# Mutating an antibody Fv against a Bacillaceae tRNA methyltransferase

A lysine ended the target chain, and in the starting model both antibody chains hydrogen-bonded to its backbone. It bordered a mostly helical site on a Bacillaceae tRNA methyltransferase, whose sequence here may represent a single domain.

Target: MKLIQNMVNYKVNIITGAELFKYARQFNVKISREDAEKIADYVRGKQLDIFDDEARSKALKDIAKITSPLTAKEINRVFVLLAK

Starting Fv: VH: QVQLVQSGAEVKKPGASVKVSCKASGYTSTFYVMHWVRQAPGQGLEWMGRILVFLNFPKYAPRLQDRVTMTRDTSTSTVYMELSSLRSEDTAVYYCARDDLSYHDYWGQGTTVTVSS VL: DVVMTQSPLSLPVTLGQPASISCKSSQSLEFFDGEQYLNWFQQRPGQSPRRLIYEASTRDSGVPDRFSGSGSGTDFTLKISRVEAEDVGVYYCMQYKQIPFTFGQGTRLEIK

Predicted structure:
Amino acid sequence: MKLIQNMVNYKVNIITGAELFKYARQFNVKISREDAEKIADYVRGKQLDIFDDEARSKALKDIAKITSPLTAKEINRVFVLLAK
Amino acid sequence: QVQLVQSGAEVKKPGASVKVSCKASGYTSTFYVMHWVRQAPGQGLEWMGRILVFLNFPKYAPRLQDRVTMTRDTSTSTVYMELSSLRSEDTAVYYCARDDLSYHDYWGQGTTVTVSS
Amino acid sequence: DVVMTQSPLSLPVTLGQPASISCKSSQSLEFFDGEQYLNWFQQRPGQSPRRLIYEASTRDSGVPDRFSGSGSGTDFTLKISRVEAEDVGVYYCMQYKQIPFTFGQGTRLEIK
């Protein structure tokens, strides 16, 4: 369990904007290329733990500020699928 | 466009195991969660657990975790739920339910498992 | 475990009249910016459950607009503005904030 969570967190923390946008289109996550780049820049290097509720909540609040509340809701759909 | 088809009804004795399959048809990505939910006769719904199919990463209801196993076979787009050490109170209809990033849920038709001596 | 309590458990309704179902949780279901980790399901007689509402208030694809969900924190409501014959069945709320995910006891809606 811990090893799988670490792998997910690692991938999230190194994801590029191009990768994020590609997966978003593939999996029906409605975000723009511009917002995908902003989100990727935000998460890179932060060592975000999406399995920690407070860390995840803070990240979503920050993403809403740098993109939009709607974009943050779309990202939350992904976080819920992965973390819950 | 996703359809979930479950394996057929089972009759088991106490102490046995049952393995229920849930096969997805239509467009099939592995990026989804398969939940298992059961319903005893005349009763409500009980969540048993889920498997994040892409990572083969299950989480179980604590009450069942010692007896339940969820697995996948990505080559056949099939997820399995196995319940061991069956008791009469395990008599129920067992549902698989797919949660993905679409705005629609998908449920199997249900599999009746009867545990009788 | 988060306990989900529905009321009423039996709800006879006259065709064309409104119906209201309450669901209370033992803990707040609120997350990020007021999002609520609460779904509503319908189970028609002899059928699998079907999600009607997710995130407390958002209708699933293809669900008629006579169904609406509201509430926050620990108190949630499902409303049917005008009950139709096809609405007969059992309605469940479910929380997905923490494992194990838990359902209410169900509310049986019947036409009287």
């Amino acid at each position: 369990m811990k090893l799988i969570q670490n792998m997910v967190n690692y991938k999230v923390n190194i994801i590029t904007g191009a990768e994020l946008f590609k997966y978003a289109r593939q999996f029906n996550v409605k975000i723009s290329r511009e917002d995908a780049e902003k989100i990727a820049d935000y998460v890179r290097g932060k060592q975000l733990d999406i399995f920690d509720d407070e860390a995840r909540s803070k990240a979503l609040k920050d993403i809403a500020k740098i993109t939009s509340p709607l974009t943050a809701k779309e990202i939350n759909r992904v976080f819920v699928l992965l973390a819950k | 466009q996703v359809q979930l088809v479950q394996s057929g009804a089972e009759v088991k004795k106490p102490g046995a195991s049952v393995k229920v399959s849930c096969k997805a048809s239509g467009y099939t990505s592995t990026f989804y969660v398969m939940h298992w939910v059961r319903q005893a006769p005349g009763q409500g719904l009980e969540w048993m657990g889920r498997i994040l199919v892409f990572l083969n990463f299950p989480k179980y209801a604590p009450r069942l975790q010692d007896r339940v196993t969820m697995t996948r076979d990505t080559s056949t787009s099939t997820v399995y739920m196995e319940l061991s050490s069956l008791r009469s109170e395990d008599t129920a209809v067992y549902y698989c339910a797919r949660d993905d990033l679409s705005y629609h849920d998908y449920w199997g038709q249900g599999t009746t498992v009867t545990v009788s001596s | 475990d988060v306990v989900m309590t529905q009321s009423p458990l039996s709800l006879p309704v006259t065709l064309g009249q409104p119906a209201s179902i309450s669901c209370k949780s033992s803990q707040s279901l609120e997350f990020f910016d007021g999002e609520q980790y609460l779904n509503w399901f319908q189970q028609r007689p002899g059928q699998s459950p079907r999600r009607l509402i997710y995130e407390a208030s958002t209708r699933d694809s293809g669900v008629p607009d006579r169904f609406s969900g509201s509430g926050s924190g620990t108190d949630f409501t499902l409303k049917i503005s005008r009950v139709e014959a096809e609405d007969v069945g059992v309605y469940y709320c479910m929380q997905y904030k923490q494992i194990p995910f838990t359902f209410g006891q169900g509310t049986r809606l019947e036409i009287k």

All structures and binding outcomes were computed, and none was measured. H: and L: mark the antibody's heavy and light chains, each numbered sequentially, while unprefixed residues belong to the target. Each variant was compared with the parent sequence, meaning the best design up to that point.

## H:p.Phe31Arg/L:p.Lys97Arg

This pair scored far below the parent sequence. H:Phe31 had rested against Phe27, Leu81 and Leu82, while the L:Lys97 backbone hydrogen-bonded to Lys84. The variant could not be placed reliably, but a charge in that hydrophobic patch was a plausible cause.

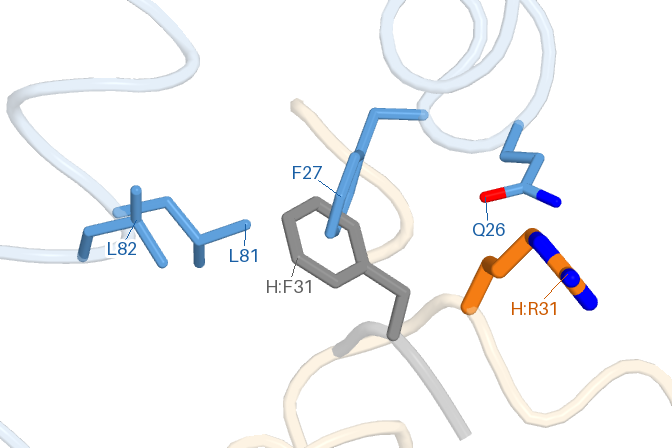
H:p.Phe31Arg is shown near Phe27, Leu81 and Leu82, with the old side chain gray, the new one orange and target residues blue. These views use one predicted model apiece and draw its polar contacts as dashes; the text counts only contacts that most of the models share.

## H:p.Leu101Gly

Glycine here was expected to reduce affinity sharply. H:Leu101, in CDR-H3, had touched Phe27, Arg77, Val78 and Leu81, with a backbone hydrogen bond to Arg77. No dependable complex emerged; removing the side chain probably left a gap and loosened the loop.

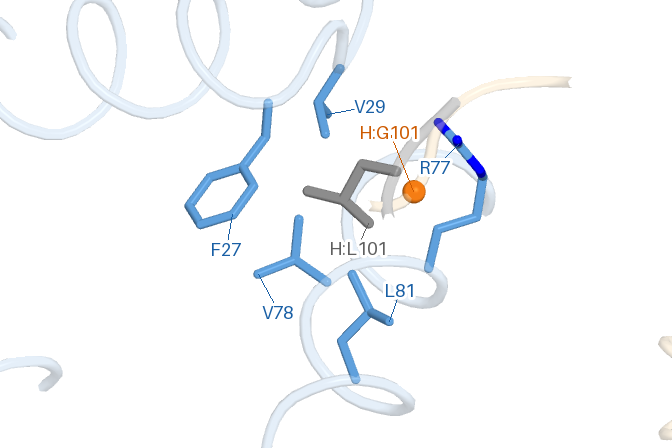
H:p.Leu101Gly is shown among Phe27, Arg77, Val78 and Leu81.

## H:p.Phe57His/H:p.Leu101Gln/L:p.Tyr37Phe

The triple mutant scored far below the parent sequence, with its binding geometry unresolved. H:Phe57 had covered Met1, Ile4 and Gln5, and L:Tyr37 had met Val80. Making both heavy-chain positions more polar may have weakened packing, though no mutation could be blamed individually.

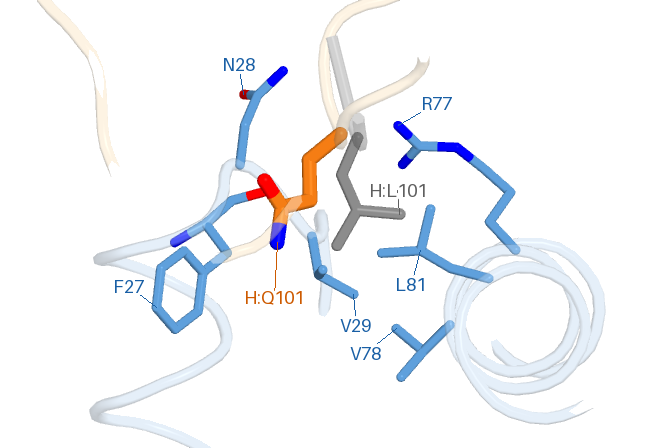
H:p.Leu101Gln is overlaid on the earlier pose near Phe27, Arg77 and Leu81.

## H:p.Leu101Arg

A large loss of affinity was predicted for arginine. Its contacts were uncertain, but it would have brought a long, positive side chain beside Arg77, into largely nonpolar surroundings.

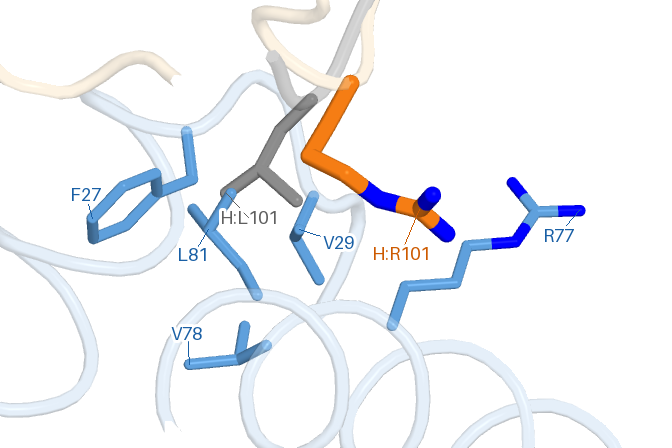
H:p.Leu101Arg appears beside Arg77, Val78 and Leu81.

## H:p.Phe57Ser/L:p.Phe32Trp

These mutations scored far below the parent sequence and gave no trustworthy model. Serine likely surrendered the packing of H:Phe57 near Ile4, while tryptophan may have crowded the space L:Phe32 had filled against Leu60, Lys61 and Ala72.

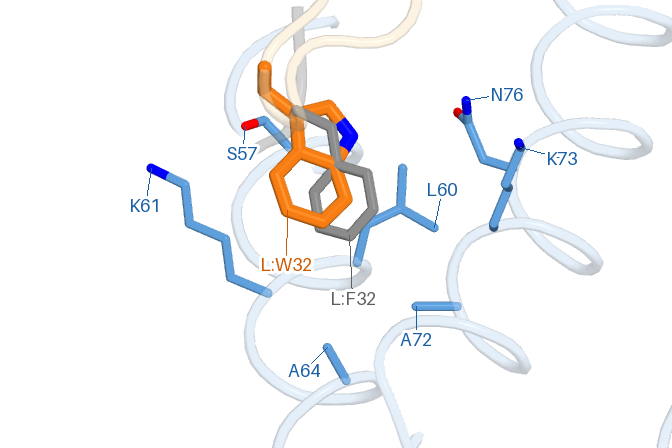
L:p.Phe32Trp is drawn with Leu60, Lys61 and Ala72.

## H:p.Leu101Lys/H:p.Ser102Arg/L:p.Phe101Ile

This combination was expected to reduce affinity greatly. H:Ser102 had only brushed Asn28 and Arg77, and L:Phe101 had lain against Lys84. The new arrangement was uncertain, but two added positive charges near Arg77 suggested repulsion, possibly compounded by losing the aromatic ring.

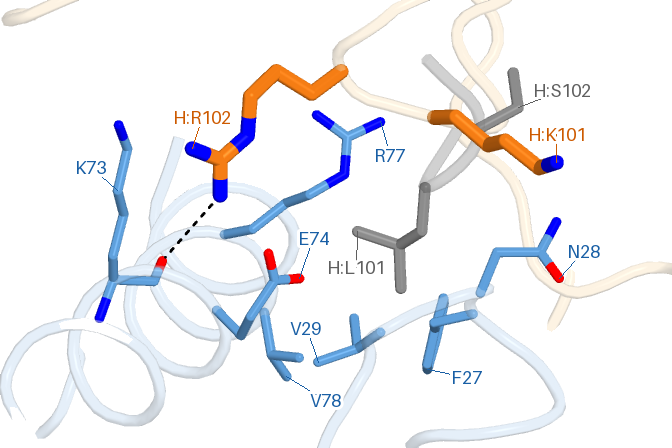
H:p.Leu101Lys/H:p.Ser102Arg is shown near Asn28, Glu74 and Arg77.

## H:p.Phe57Trp/L:p.Lys97Arg/L:p.Ile99Leu

Together these were expected to enhance affinity, and all three entered the parent sequence. H:Trp57 kept Ile4 and Gln5 and exchanged Met1 for Phe51. L:Arg97 retained the backbone bond to Lys84 and added a salt bridge to Asp53, despite lying near the positive charge of Lys84. L:Leu99 packed against Lys84, which isoleucine had only grazed.

Elsewhere, H:Leu55 lost Ile4, H:Leu101 lost Phe27 and H:Tyr103 lost Lys30. The broader ring and salt bridge plausibly outweighed those losses, although their contributions were not separated.

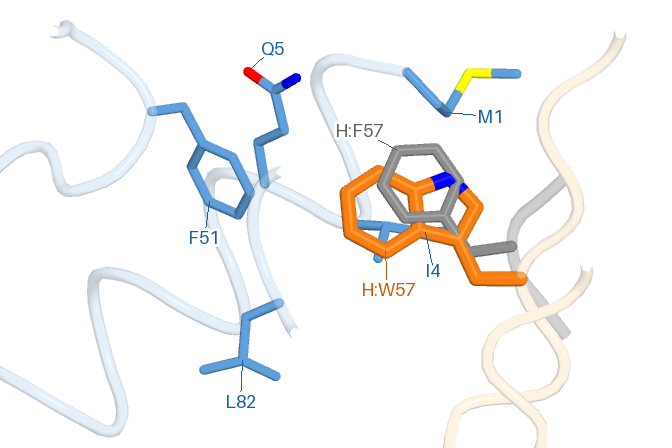
H:p.Phe57Trp appears with Ile4, Gln5 and Phe51.

## H:p.Arg50Gln

Glutamine scored far below the new parent sequence. H:Arg50 had hydrogen-bonded to the Lys84 backbone. Although the variant had no reliable placement, the result suggested that the target's C-terminus favored arginine's reach and positive charge.

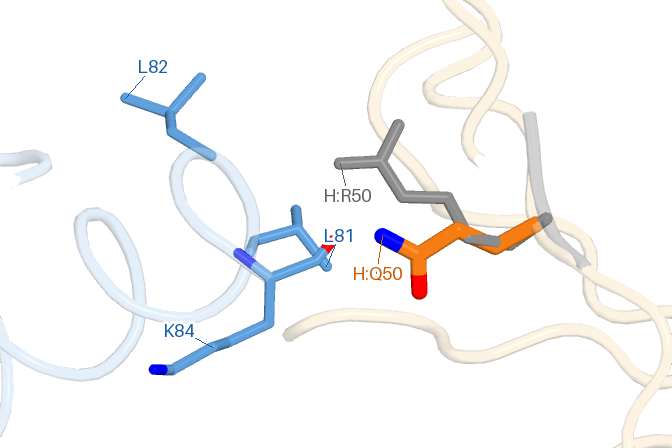
H:p.Arg50Gln is overlaid on the earlier pose beside Leu81, Leu82 and Lys84.

## H:p.Phe31Arg/H:p.Lys59Glu

Predicted affinity fell steeply with this pair, and the complex was poorly defined. H:Phe31 had contacted Phe27, Val78, Leu81 and Leu82, an unpromising setting for arginine. H:Lys59 had donated a hydrogen bond to the Ala83 backbone, which a glutamate side chain could not replace.

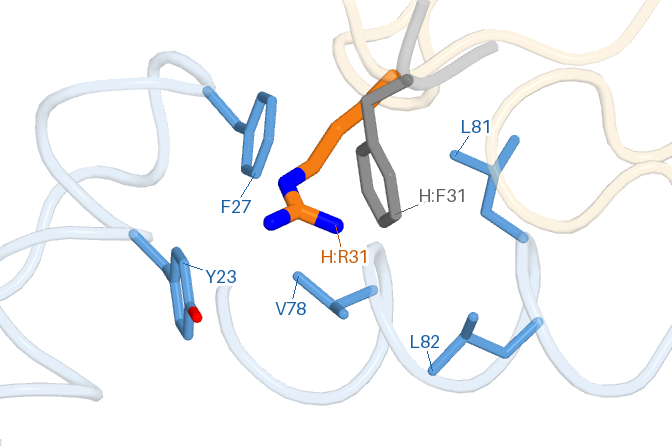
H:p.Phe31Arg is overlaid on the earlier pose near Phe27, Leu81 and Leu82.

## L:p.Arg97Tyr

This mutation scored far below the parent sequence. Tyrosine preserved the backbone bond to Lys84 and removed the like-charge pairing, but lost the Asp53 salt bridge. That bridge therefore seemed worth more than the repulsion cost.

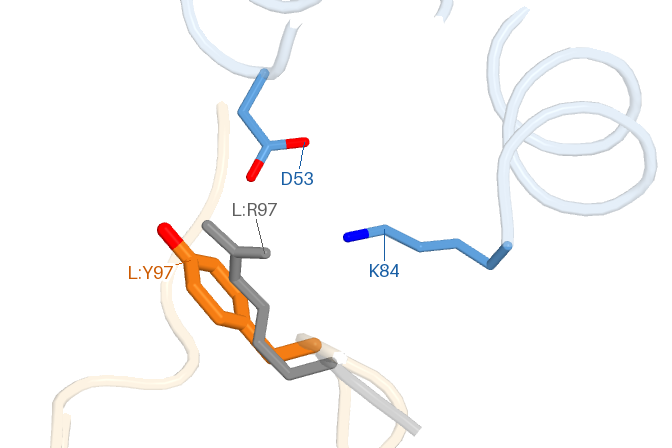
L:p.Arg97Tyr is shown with Asp53 and Lys84.

## H:p.Tyr32Phe/H:p.Leu101Thr/H:p.Ser102Asn

The variant scored about level with the parent sequence and was not kept. H:Thr101 traded leucine's Arg77 and Leu81 contacts for packing on Val29 and a hydrogen bond to the Phe27 backbone. H:Asn102 bonded to the Asn28 backbone, while H:Phe32 lacked tyrosine's faint touch on Leu81.

H:Arg50 gained bonds to the Leu81 and Leu82 backbones and H:Phe54 reached Phe27, but H:Tyr103 lost its bond to Arg77. Gains and losses apparently balanced.

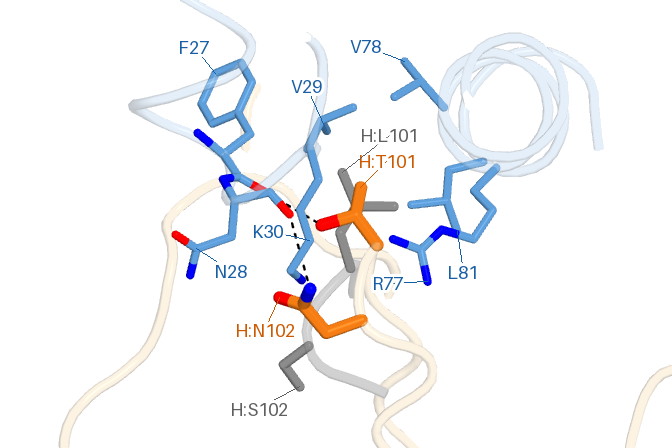
H:p.Leu101Thr/H:p.Ser102Asn is drawn near Phe27, Asn28 and Val29.

## H:p.Leu101Val

Valine was expected to leave affinity essentially unchanged, so leucine stayed. It still packed on Arg77 and Leu81 and added Val29. Arg77 lost its hydrogen bonds to this position and H:Tyr103, but gained a salt bridge with H:Asp99 and a bond to the H:Asp100 backbone. The loop seemed able to accommodate a smaller branched residue.

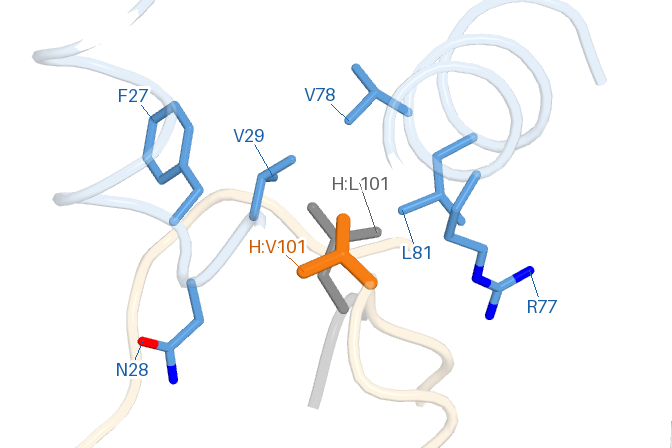
H:p.Leu101Val appears among Val29, Arg77 and Leu81.

## L:p.Tyr96Phe

Removing this hydroxyl scored above the parent sequence and was carried forward. Tyrosine had grazed Lys84, and phenylalanine only skimmed Val80 and Lys84, so local contacts did not explain the gain. Farther away, H:Leu101 regained Phe27, the H:Asp100 backbone bonded to Asn28, and H:Phe31 exchanged Leu81 and Leu82 for Gln26.

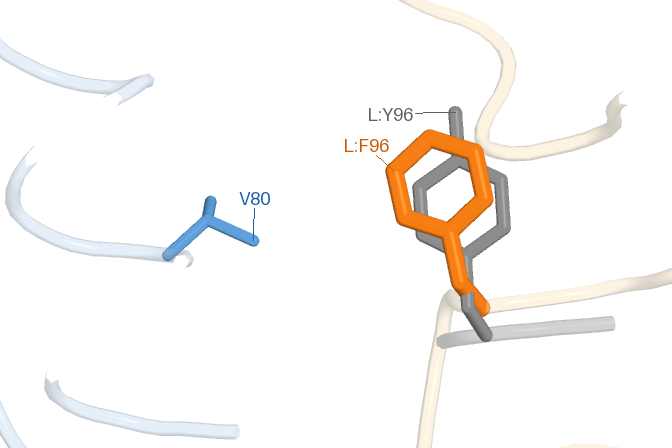
L:p.Tyr96Phe is shown beside Val80.

## H:p.Phe31Ala

Alanine was expected to reduce affinity. It kept contact with Phe27 but not Gln26, while H:Leu101 lost Phe27 and H:Ser102 lost Asn28. The ring may have helped seat the neighboring loop.

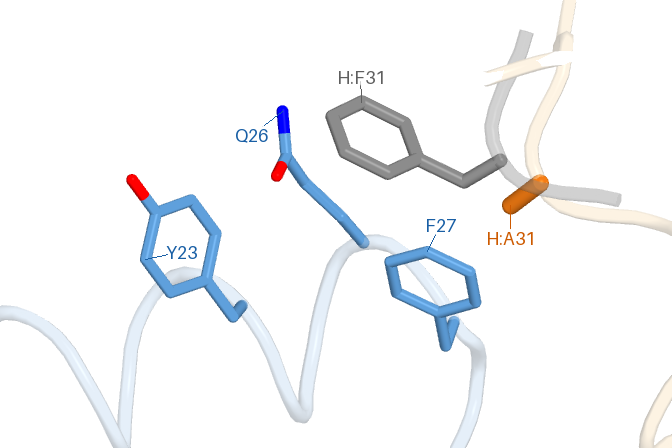
H:p.Phe31Ala is drawn with Tyr23, Gln26 and Phe27.

## H:p.Val33Ala/H:p.Asp99Thr

This pair scored above the parent sequence and replaced it. H:Ala33 touched Leu81 less than valine had, and H:Thr99, like aspartate, hardly reached it. However, H:Phe31 returned to Leu81 and Leu82, and H:Leu52 gained Leu81. The heavy-chain contacts with Gln26, Phe27 and Asn28 that had accompanied L:p.Tyr96Phe disappeared. Less bulk, less charge or both may have let the target's leucines settle better.

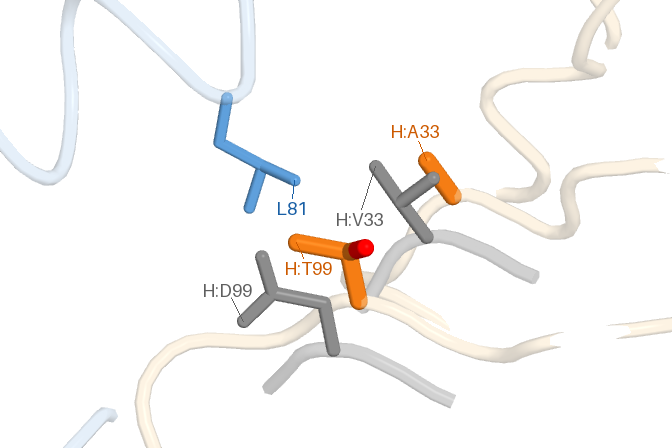
H:p.Val33Ala/H:p.Asp99Thr appears beside Leu81.

## H:p.Leu101Phe/L:p.Leu99Ile

These mutations were expected to reduce affinity greatly. H:Phe101 packed only on Arg77, giving up leucine's contacts with Val78 and Leu81 and its backbone bond. L:Leu99 and L:Ile99 both merely brushed Lys84, and L:Glu35 lost its packing on Lys73. An oversized ring seemed the likelier cause, though it was not tested alone.

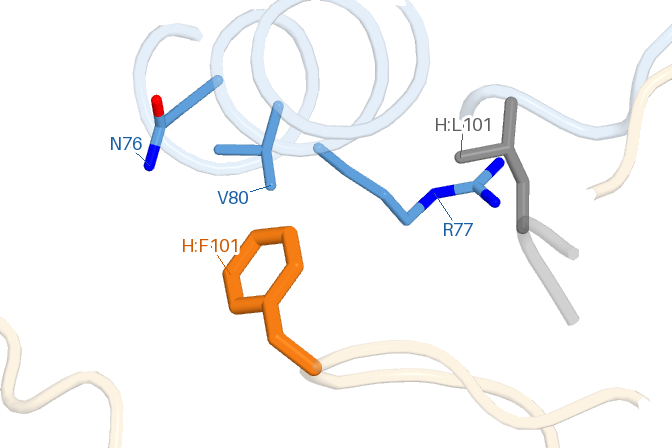
H:p.Leu101Phe is shown near Asn76, Arg77 and Val80, with the old binder overlaid on the new pose.

## H:p.Phe31Ala

On the updated background, alanine again scored below the parent sequence. It retained Phe27 but lost Leu81 and Leu82, suggesting that a methyl group was too small to span the patch.

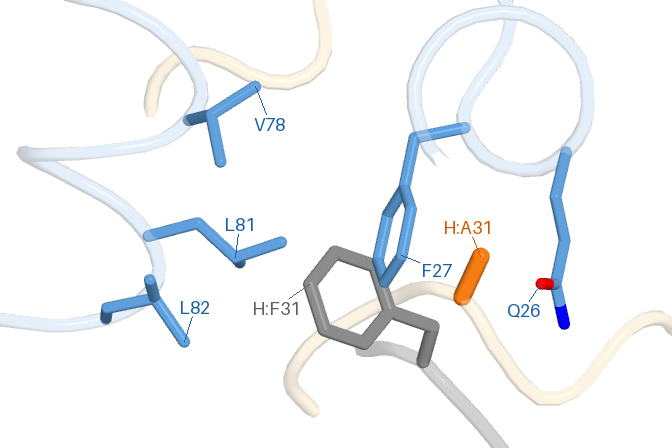
H:p.Phe31Ala is shown with Phe27, Leu81 and Leu82.

## The resulting design

The best design carried H:p.Val33Ala/H:p.Phe57Trp/H:p.Asp99Thr and L:p.Tyr96Phe/L:p.Lys97Arg/L:p.Ile99Leu. It scored far above the starting Fv, and its interface was predicted with confidence.

Final Fv: VH: QVQLVQSGAEVKKPGASVKVSCKASGYTSTFYAMHWVRQAPGQGLEWMGRILVFLNWPKYAPRLQDRVTMTRDTSTSTVYMELSSLRSEDTAVYYCARTDLSYHDYWGQGTTVTVSS VL: DVVMTQSPLSLPVTLGQPASISCKSSQSLEFFDGEQYLNWFQQRPGQSPRRLIYEASTRDSGVPDRFSGSGSGTDFTLKISRVEAEDVGVYYCMQFRQLPFTFGQGTRLEIK

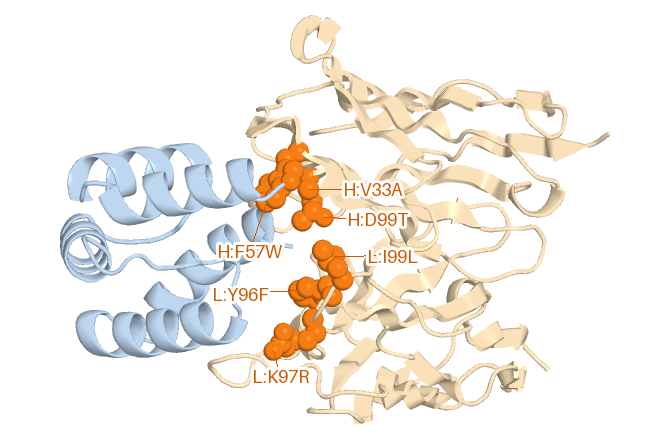
The final complex shows the target in pale blue and the binder in pale orange, with mutated side chains as orange spheres.

## What the predictions favored

The predictions favored hydrophobic cover around Leu81 and Leu82, supplied by aromatic H:Phe31 and aliphatic H:Leu52 and H:Leu101. The last position suited a compact, branched side chain: valine was tolerated, as was threonine alongside other mutations. Small, neutral H:Ala33 and H:Thr99 were favored as a pair.

Aromatic residues covered much of the remaining site, with H:Trp57 on Ile4 and Phe51, L:Phe31 and L:Phe32 on Leu60, and L:Tyr37 and L:Phe96 on Val80. Positive side chains fitted where they had specific partners: H:Arg50 and H:Lys59 at the C-terminal backbone, and L:Arg97 at Asp53.

The clearest changes to avoid were replacing H:Leu101 with glycine or arginine, H:Phe31 with alanine, H:Arg50 with glutamine, and L:Arg97 with tyrosine. Combined mutations also argued, less directly, against charging H:Phe31, placing small or polar residues at heavy position 57, and using glutamine, lysine or phenylalanine at heavy position 101.